Target, the tail terminator from Alphaproteobacteria: MSIVHVRAALESALAAMTPAMASAWENTPYAPVSGTPYQRVYLLTAEPENIEWGPSHTERGYLQVSLAYPLDAGPSAAATRAELIRATFYRGRSFTSGGVTVVVERTPEIASGRIEDDRYVVPVKVRFYAIIRS

Starting binder, a 94-residue minibinder: GESESEEEEEAMMKLFEALKELFKRLKKESGMPPEDVAKELKKELKKRSKKFGPEYAIYLNVLISILDSFIEEGDDDEEELEDILDNFFEVFIQ

Co-folded model of the target and the binder:
Amino acid sequence: MSIVHVRAALESALAAMTPAMASAWENTPYAPVSGTPYQRVYLLTAEPENIEWGPSHTERGYLQVSLAYPLDAGPSAAATRAELIRATFYRGRSFTSGGVTVVVERTPEIASGRIEDDRYVVPVKVRFYAIIRS
Amino acid sequence: GESESEEEEEAMMKLFEALKELFKRLKKESGMPPEDVAKELKKELKKRSKKFGPEYAIYLNVLISILDSFIEEGDDDEEELEDILDNFFEVFIQ
């Protein structure tokens, strides 16, 4: 059940950020509103290169937050939000849910903005370790 | 059994205290840049991690990885380095 708790810890923290932002959660219907920014959120777990086996272990992954802003309004609003995510999910920050502790591994990576369909999109990656105790 | 686990937990607590003391000494006495302080902390962690069983070693390995990120990112903020140690201690005592 670790993935459920990892998702809960990270997505709850993202959703609690101020100001609030419309969110397209993974595998959940979302209808973008013209002119309104939103964030598309995916949780990805990667298999570790060196697997530790036992009652307690670690798992690695990242939360991808794709910030989708209206076109032709410059880059500043998306960049400001990306920096707020970086400040919220700072390196070493931890979150806990259901006995699973998620620790941010490094400063969130902010990728170059790009145009996707009718949006200016800035991907942000929050890399983490999940510490699972049995 | 349980007394061995309690001894390991106490040893982890002493390690975190020693790391905080090492941090303060390197900053105060040597004026060492935060990147180099992080390298010294990592060295001490690697040395001591072999002393612990796997249940506690996973914490030390995660902390080493976070220190690696601090070094790799070229961060020179000593307050953030101290925060890394403080925040990770809180992860452990949960």

The site combined strand residues of the target, including V103, Y129 and I131, with loops carrying S56, R91, R106, T107 and R133. The starting binder laid helix 3 across it and reached the target's T101 and V103 with helix 4. All structures and effects on binding described here were computed, and none was tested by experiment. Each step mutated the reference, the best design up to that point, and was compared with it.

Step 1 combined E55P, E73Y and N87G. E55 had formed a salt bridge with target R133, E73 had paired with target R91 and hydrogen-bonded to T107, and N87 had grazed target Y90 and G92. The variant scored far below the reference, with no reliable pose. It had lost two acids that faced arginines, and proline and glycine may also have unsettled the helices.

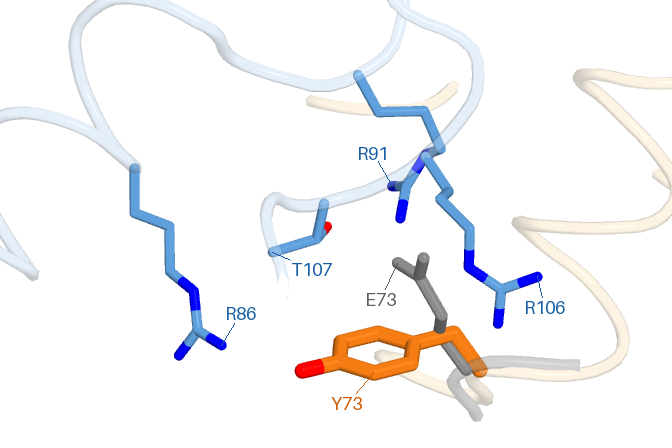
E73Y laid onto the earlier pose near target R91, R106 and T107, with the old side chain gray, the new one orange and target residues blue. These views use one predicted model apiece and draw its polar contacts as dashes; a bond that most other predictions lack is treated as absent in the text.

Step 2 made I66W and F70W, where both old residues had packed on target R91 and I66 also on G92. The score fell far below the reference, and the binder could not be placed with confidence. Two tryptophans a turn apart were probably too bulky for this surface.

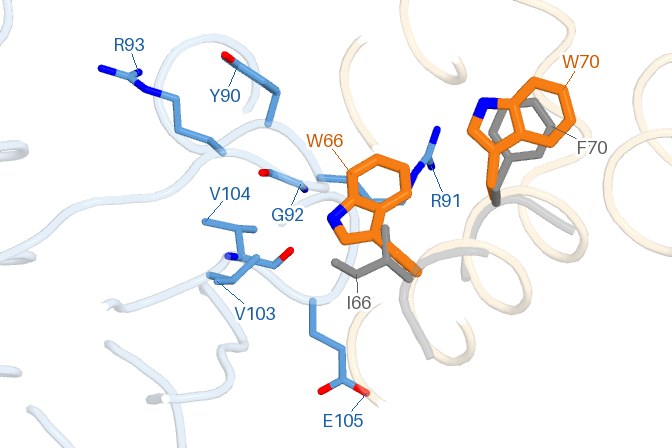
I66W and F70W laid onto the earlier pose near target R91, G92 and V103.

In step 3, I66D replaced the isoleucine against target R91 and G92, and V91L the valine against target T101 and V103. This scored far below the reference and gave no dependable complex. Burying an aspartate where a nonpolar group had packed could have been costly, though leucine may have contributed.

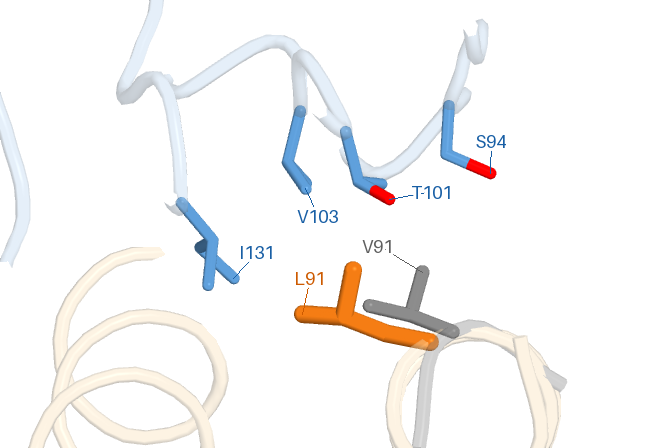
V91L laid onto the earlier pose near target S94, T101, V103 and I131.

Step 4 brought I84Y and N87D to helix 4, where I84 had only brushed target R91, and N87 target Y90 and G92. The pair scored far below the reference, leaving the pose uncertain. Such light contacts did not explain the loss, though tyrosine might have disturbed the binder's own packing.

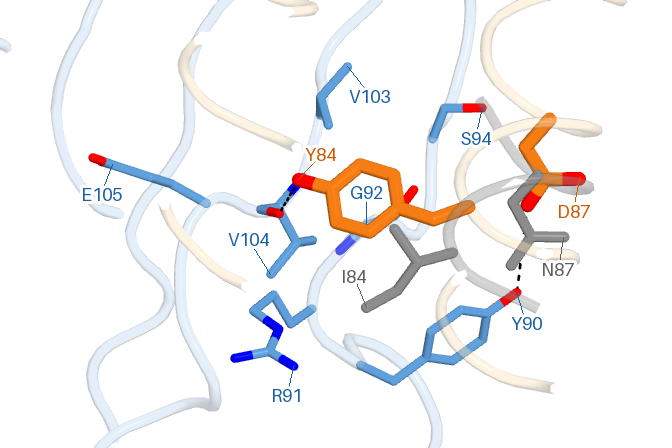
I84Y and N87D beside target Y90, R91 and G92.

E55F and E73S, in step 5, replaced the glutamates paired with target R133 and R91. The result was a score far below the reference and no trustworthy placement. As in step 1, both salt bridges had been removed together, suggesting that at least one mattered.

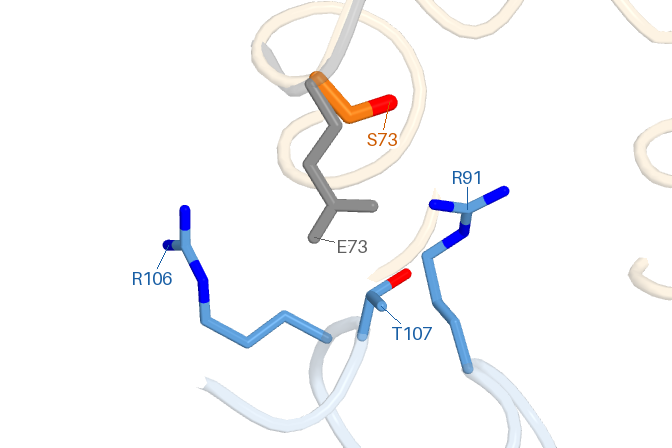
E73S laid onto the earlier pose near target R91, R106 and T107.

Step 6 made E55Q, Y59L and S65A. E55 had paired with target R133, Y59 had packed on target I131 and R133 and hydrogen-bonded to the latter, and S65 had bonded to target E105 and Y129. The variant scored about level with the reference and was not kept. Q55 only grazed target S56, but L59 and A65 preserved the packing, and the backbone of binder F92 bonded to target R133. The lost polar contacts thus seemed dispensable or compensated.

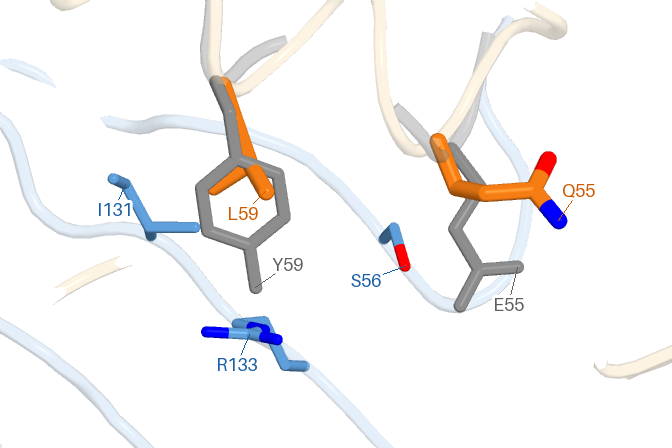
Y59L and E55Q beside target S56, I131 and R133.

Step 7 paired I66A with I84L, at residues that had respectively packed on and skimmed target R91. It scored far below the reference, and no convincing pose emerged. Alanine may have left a gap at position 66, although the leucine was never tested alone.

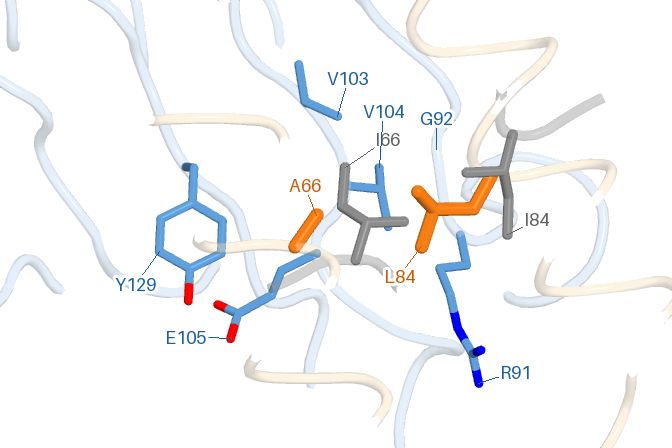
I66A and I84L near target R91, G92 and V103.

Step 8 introduced P54H and E73D. P54 had made no steady contact, while E73 had reached target R91 and T107. This design scored above the reference and replaced it. H54 hydrogen-bonded to the backbone of target S56, and binder E55 also bonded to that serine. D73 gave up T107 but kept the salt bridge with target R91. A new anchor at the start of helix 3 was a plausible source of the gain, but the shorter acid could have shared in it.

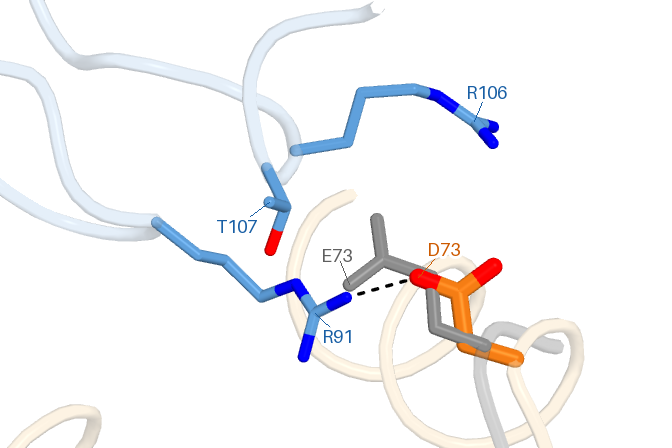
E73D beside target R91, R106 and T107.

In step 9, E55D shortened the acid bonded to target S56, and I66V trimmed the side chain on target R91. Together they scored below the reference. Both contacts survived, but binder Y59 and S65 lost their hydrogen bonds to target R133 and Y129. A small shift of the helix may have cost more than the new packing at target V103 and I131 returned.

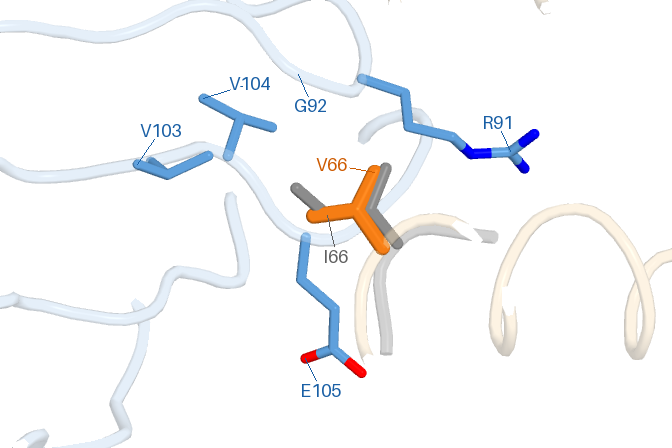
I66V beside target R91, G92 and V103.

Step 10 tried E55D, again at the S56 contact, with E9K at a helix 1 position lacking steady target contact. The score was essentially unchanged, so the reference stayed. D55 bonded through its backbone to target R133, and K9 made no lasting contact. Aspartate appeared tolerable, which pointed to I66V, or the pairing, as the trouble in step 9.

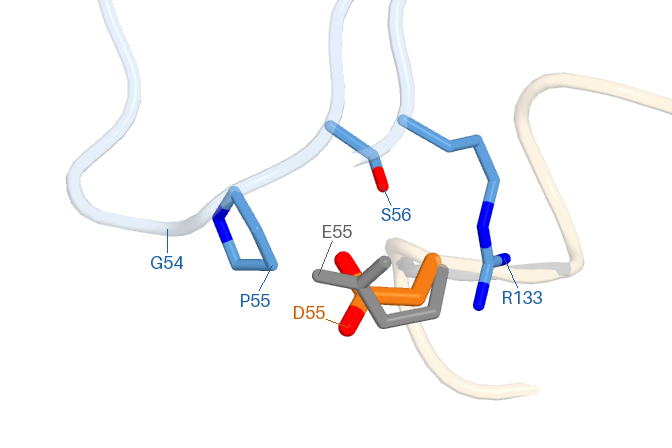
E55D beside target S56 and R133.

Step 11 combined N87S, at the light contact with target Y90 and G92, and V91I, at the contact with target T101 and V103. It came out far below the reference. S87 merely brushed target G92, I91 added packing on target S94, and binder I58 lost target H57. These modest changes did not account for so large a drop.

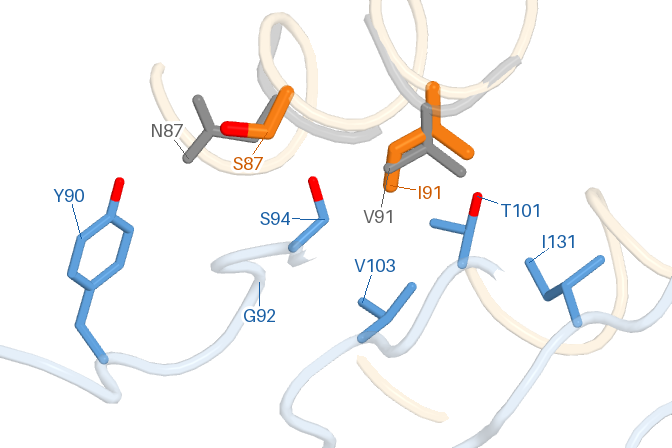
V91I and N87S near target G92, S94, T101 and V103.

Step 12 made I58L, S69N and D73A. I58 had packed on target S56 and H57, S69 had bonded to target R91 and the E105 backbone, and D73 had paired with target R91. The design scored far below the reference, without a credible pose. Contacts at both ends of helix 3 had been altered at once, so no single mutation could be blamed.

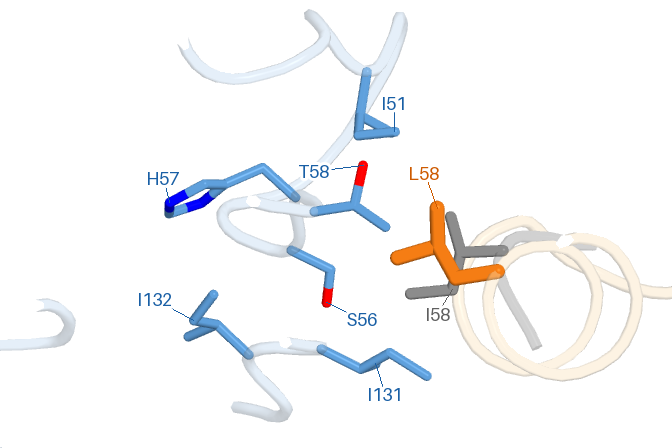
I58L near target S56, H57 and I131.

E55R and I58S followed in step 13, where E55 had bonded to target S56 and I58 had packed on target S56 and H57. The score dropped far below the reference. R55 found no steady partner, S58 only skimmed target T58, and binder H54 lost its bond to target S56. Serine probably offered too little nonpolar surface, and arginine may have been repelled by target R133.

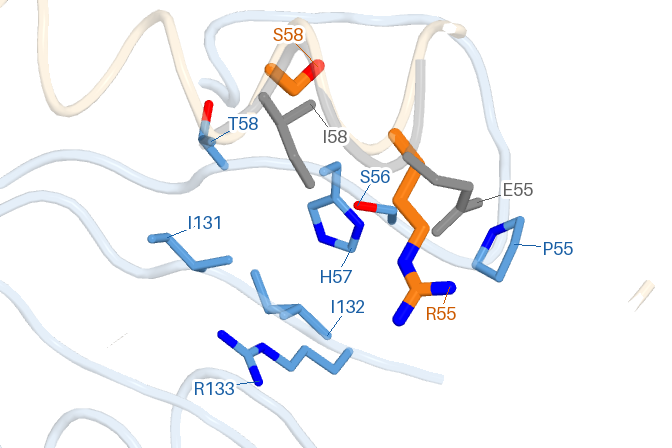
I58S and E55R near target S56, H57, T58 and R133.

Step 14 combined Y59I, S65A and D75P. Y59 and S65 had packed on and hydrogen-bonded to target R133 and Y129 respectively, Y59 had also touched target I131, and D75 had paired with target R91. The variant scored above the reference and was carried forward. I59 and A65 kept the packing without the hydrogen bonds. P75 hardly touched target R91, but the backbone of binder S69 and G74 now bonded to that arginine. Proline may have stiffened the loop in a shape suited to R91. The similar mutations at 59 and 65 in step 6 had brought no net gain, which fitted that idea without proving it.

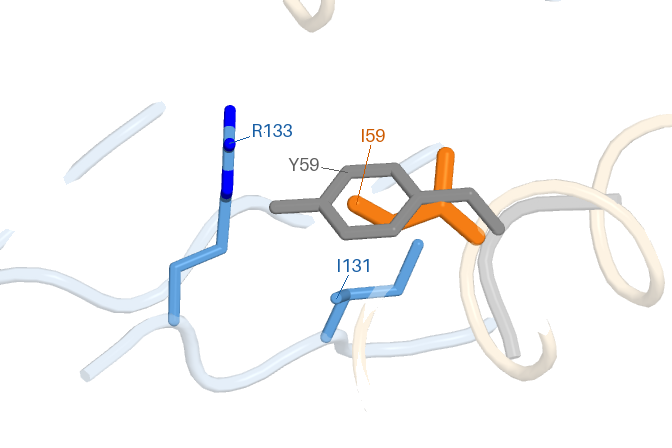
Y59I beside target I131 and R133.

Step 15 made I66V and N87E, where I66 had packed on target R91 and V103 and N87 had grazed target Y90. It scored above the reference and took its place. V66 kept R91, while binder F88 now covered target V103. E87 hydrogen-bonded to target Y90 and the S94 backbone and packed on Y90 and R93. Glutamate's reach seemed the likelier benefit, since the shorter residues tried at 87 had appeared only in poorly scoring variants, and I66V had been part of a loss in step 9.

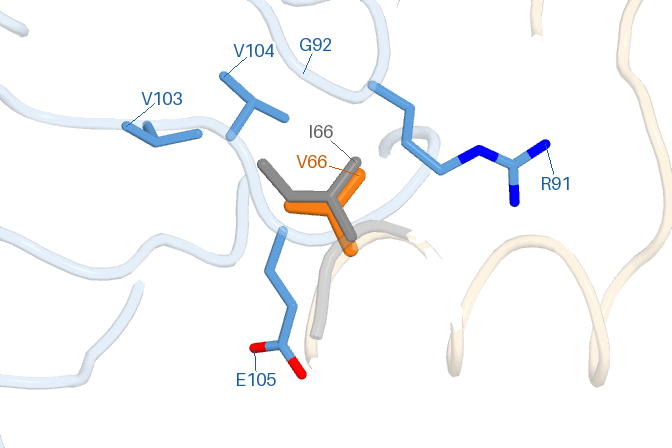
I66V near target R91, V103 and E105.

In step 16, V66H, D73G and F88D replaced residues that had met target R91, R106 and V103 respectively. The outcome lay far below the reference, with the pose unresolved. Putting polar groups at two packing positions while deleting a salt bridge probably left too little to hold the binder.

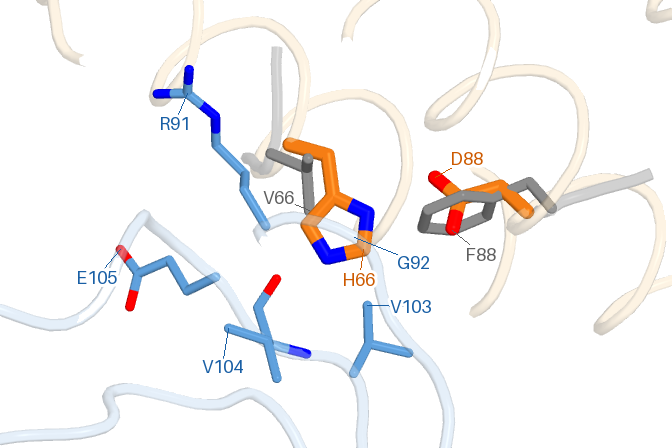
V66H and F88D laid onto the earlier pose near target R91, G92 and V103.

Step 17 paired E55D with I59Y. In this reference, E55 had formed a salt bridge with target R133, and I59 had lightly touched target I131 and R133. The variant scored below the reference. D55 bonded to target S56 instead, and Y59 packed on target I131 without regaining its hydrogen bond. Binder E87, V91 and F92 each lost some packing, so the larger ring may have nudged helix 4 away.

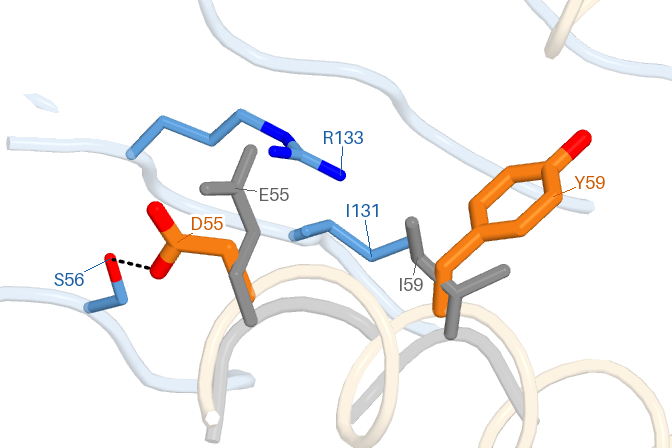
E55D and I59Y beside target S56, I131 and R133.

Step 18 made D73E and E80K, at acids that had paired with target R106 and R91 respectively. This scored far below the reference. E73 recovered its original contacts with target R91 and T107, but K80 had no steady partner, and binder S69 and G74 lost their backbone bonds to R91. Charge reversal near that arginine was a likely cause, although the longer E73 may also have displaced the loop.

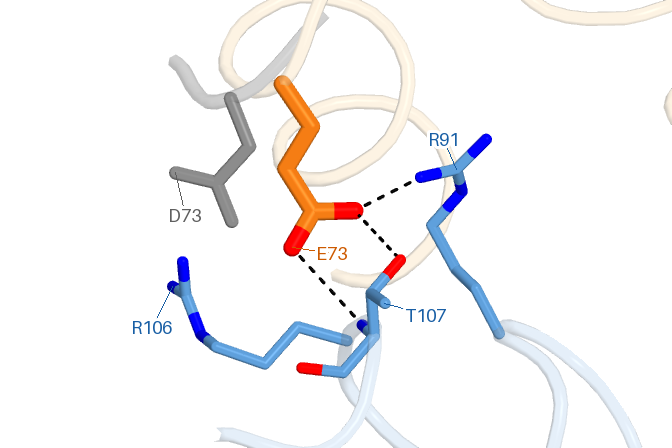
D73E beside target R91, R106 and T107.

Step 19 combined S5E and E17K, at helix 1 positions without steady target contact, with E55D at the salt bridge to target R133. It scored on a par with the reference and was not adopted. E5 and K17 found no partners, and D55 only brushed target S134. That salt bridge again seemed expendable, making I59Y the more probable liability in step 17.

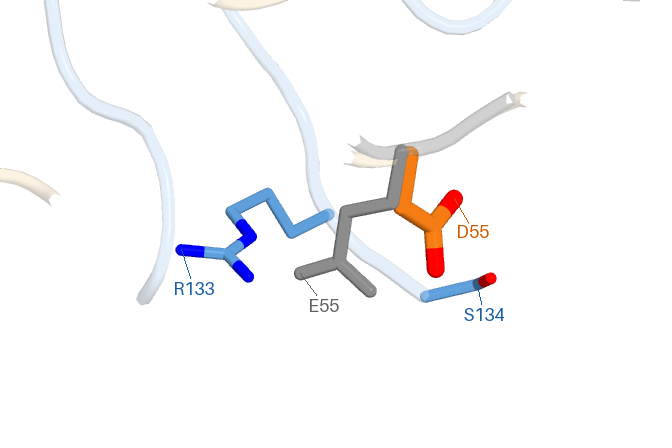
E55D beside target R133 and S134.

The best design was the one from step 15, carrying P54H, Y59I, S65A, I66V, E73D, D75P and N87E. It scored far above the start and had a confidently predicted interface.

Final binder: GESESEEEEEAMMKLFEALKELFKRLKKESGMPPEDVAKELKKELKKRSKKFGHEYAIILNVLIAVLDSFIEDGPDDEEELEDILDEFFEVFIQ

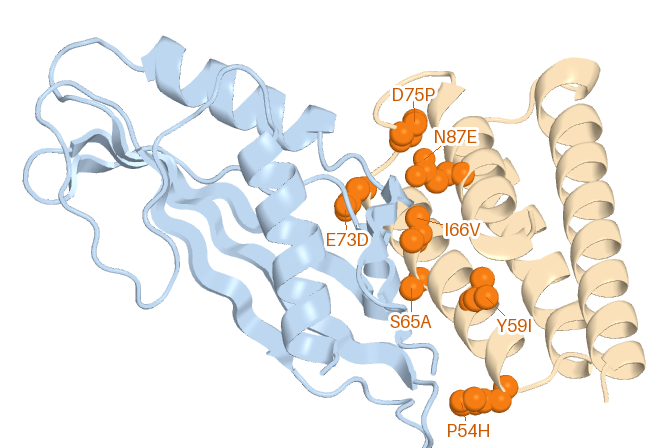
The final complex, with the target pale blue, the binder pale orange and side chains that differ from the start shown as orange spheres.

The predictions favored a nonpolar core, with binder I58, V62, A65, F88 and F92 covering target V103, Y129 and I131. Isoleucine or valine suited binder position 66, and the best design had isoleucine at 59. Around target R91 and R106, the models favored acids at binder positions 72, 73 and 80, packing from F70, and backbone bonds from S69 and G74, next to P75. At the edges, they favored binder H54 bonding to target S56 and E87 reaching target Y90 and S94. Position 55 accepted glutamate, aspartate or glutamine.

Predicted binding was much poorer in variants with bulky, polar or very small residues at binder position 66, without the acid at 73, with I58 or I84 replaced, with a larger residue at 91, or with a positive charge at 55 or 80. Every such mutation came with others, so these were patterns to avoid, with no single residue shown to be the cause.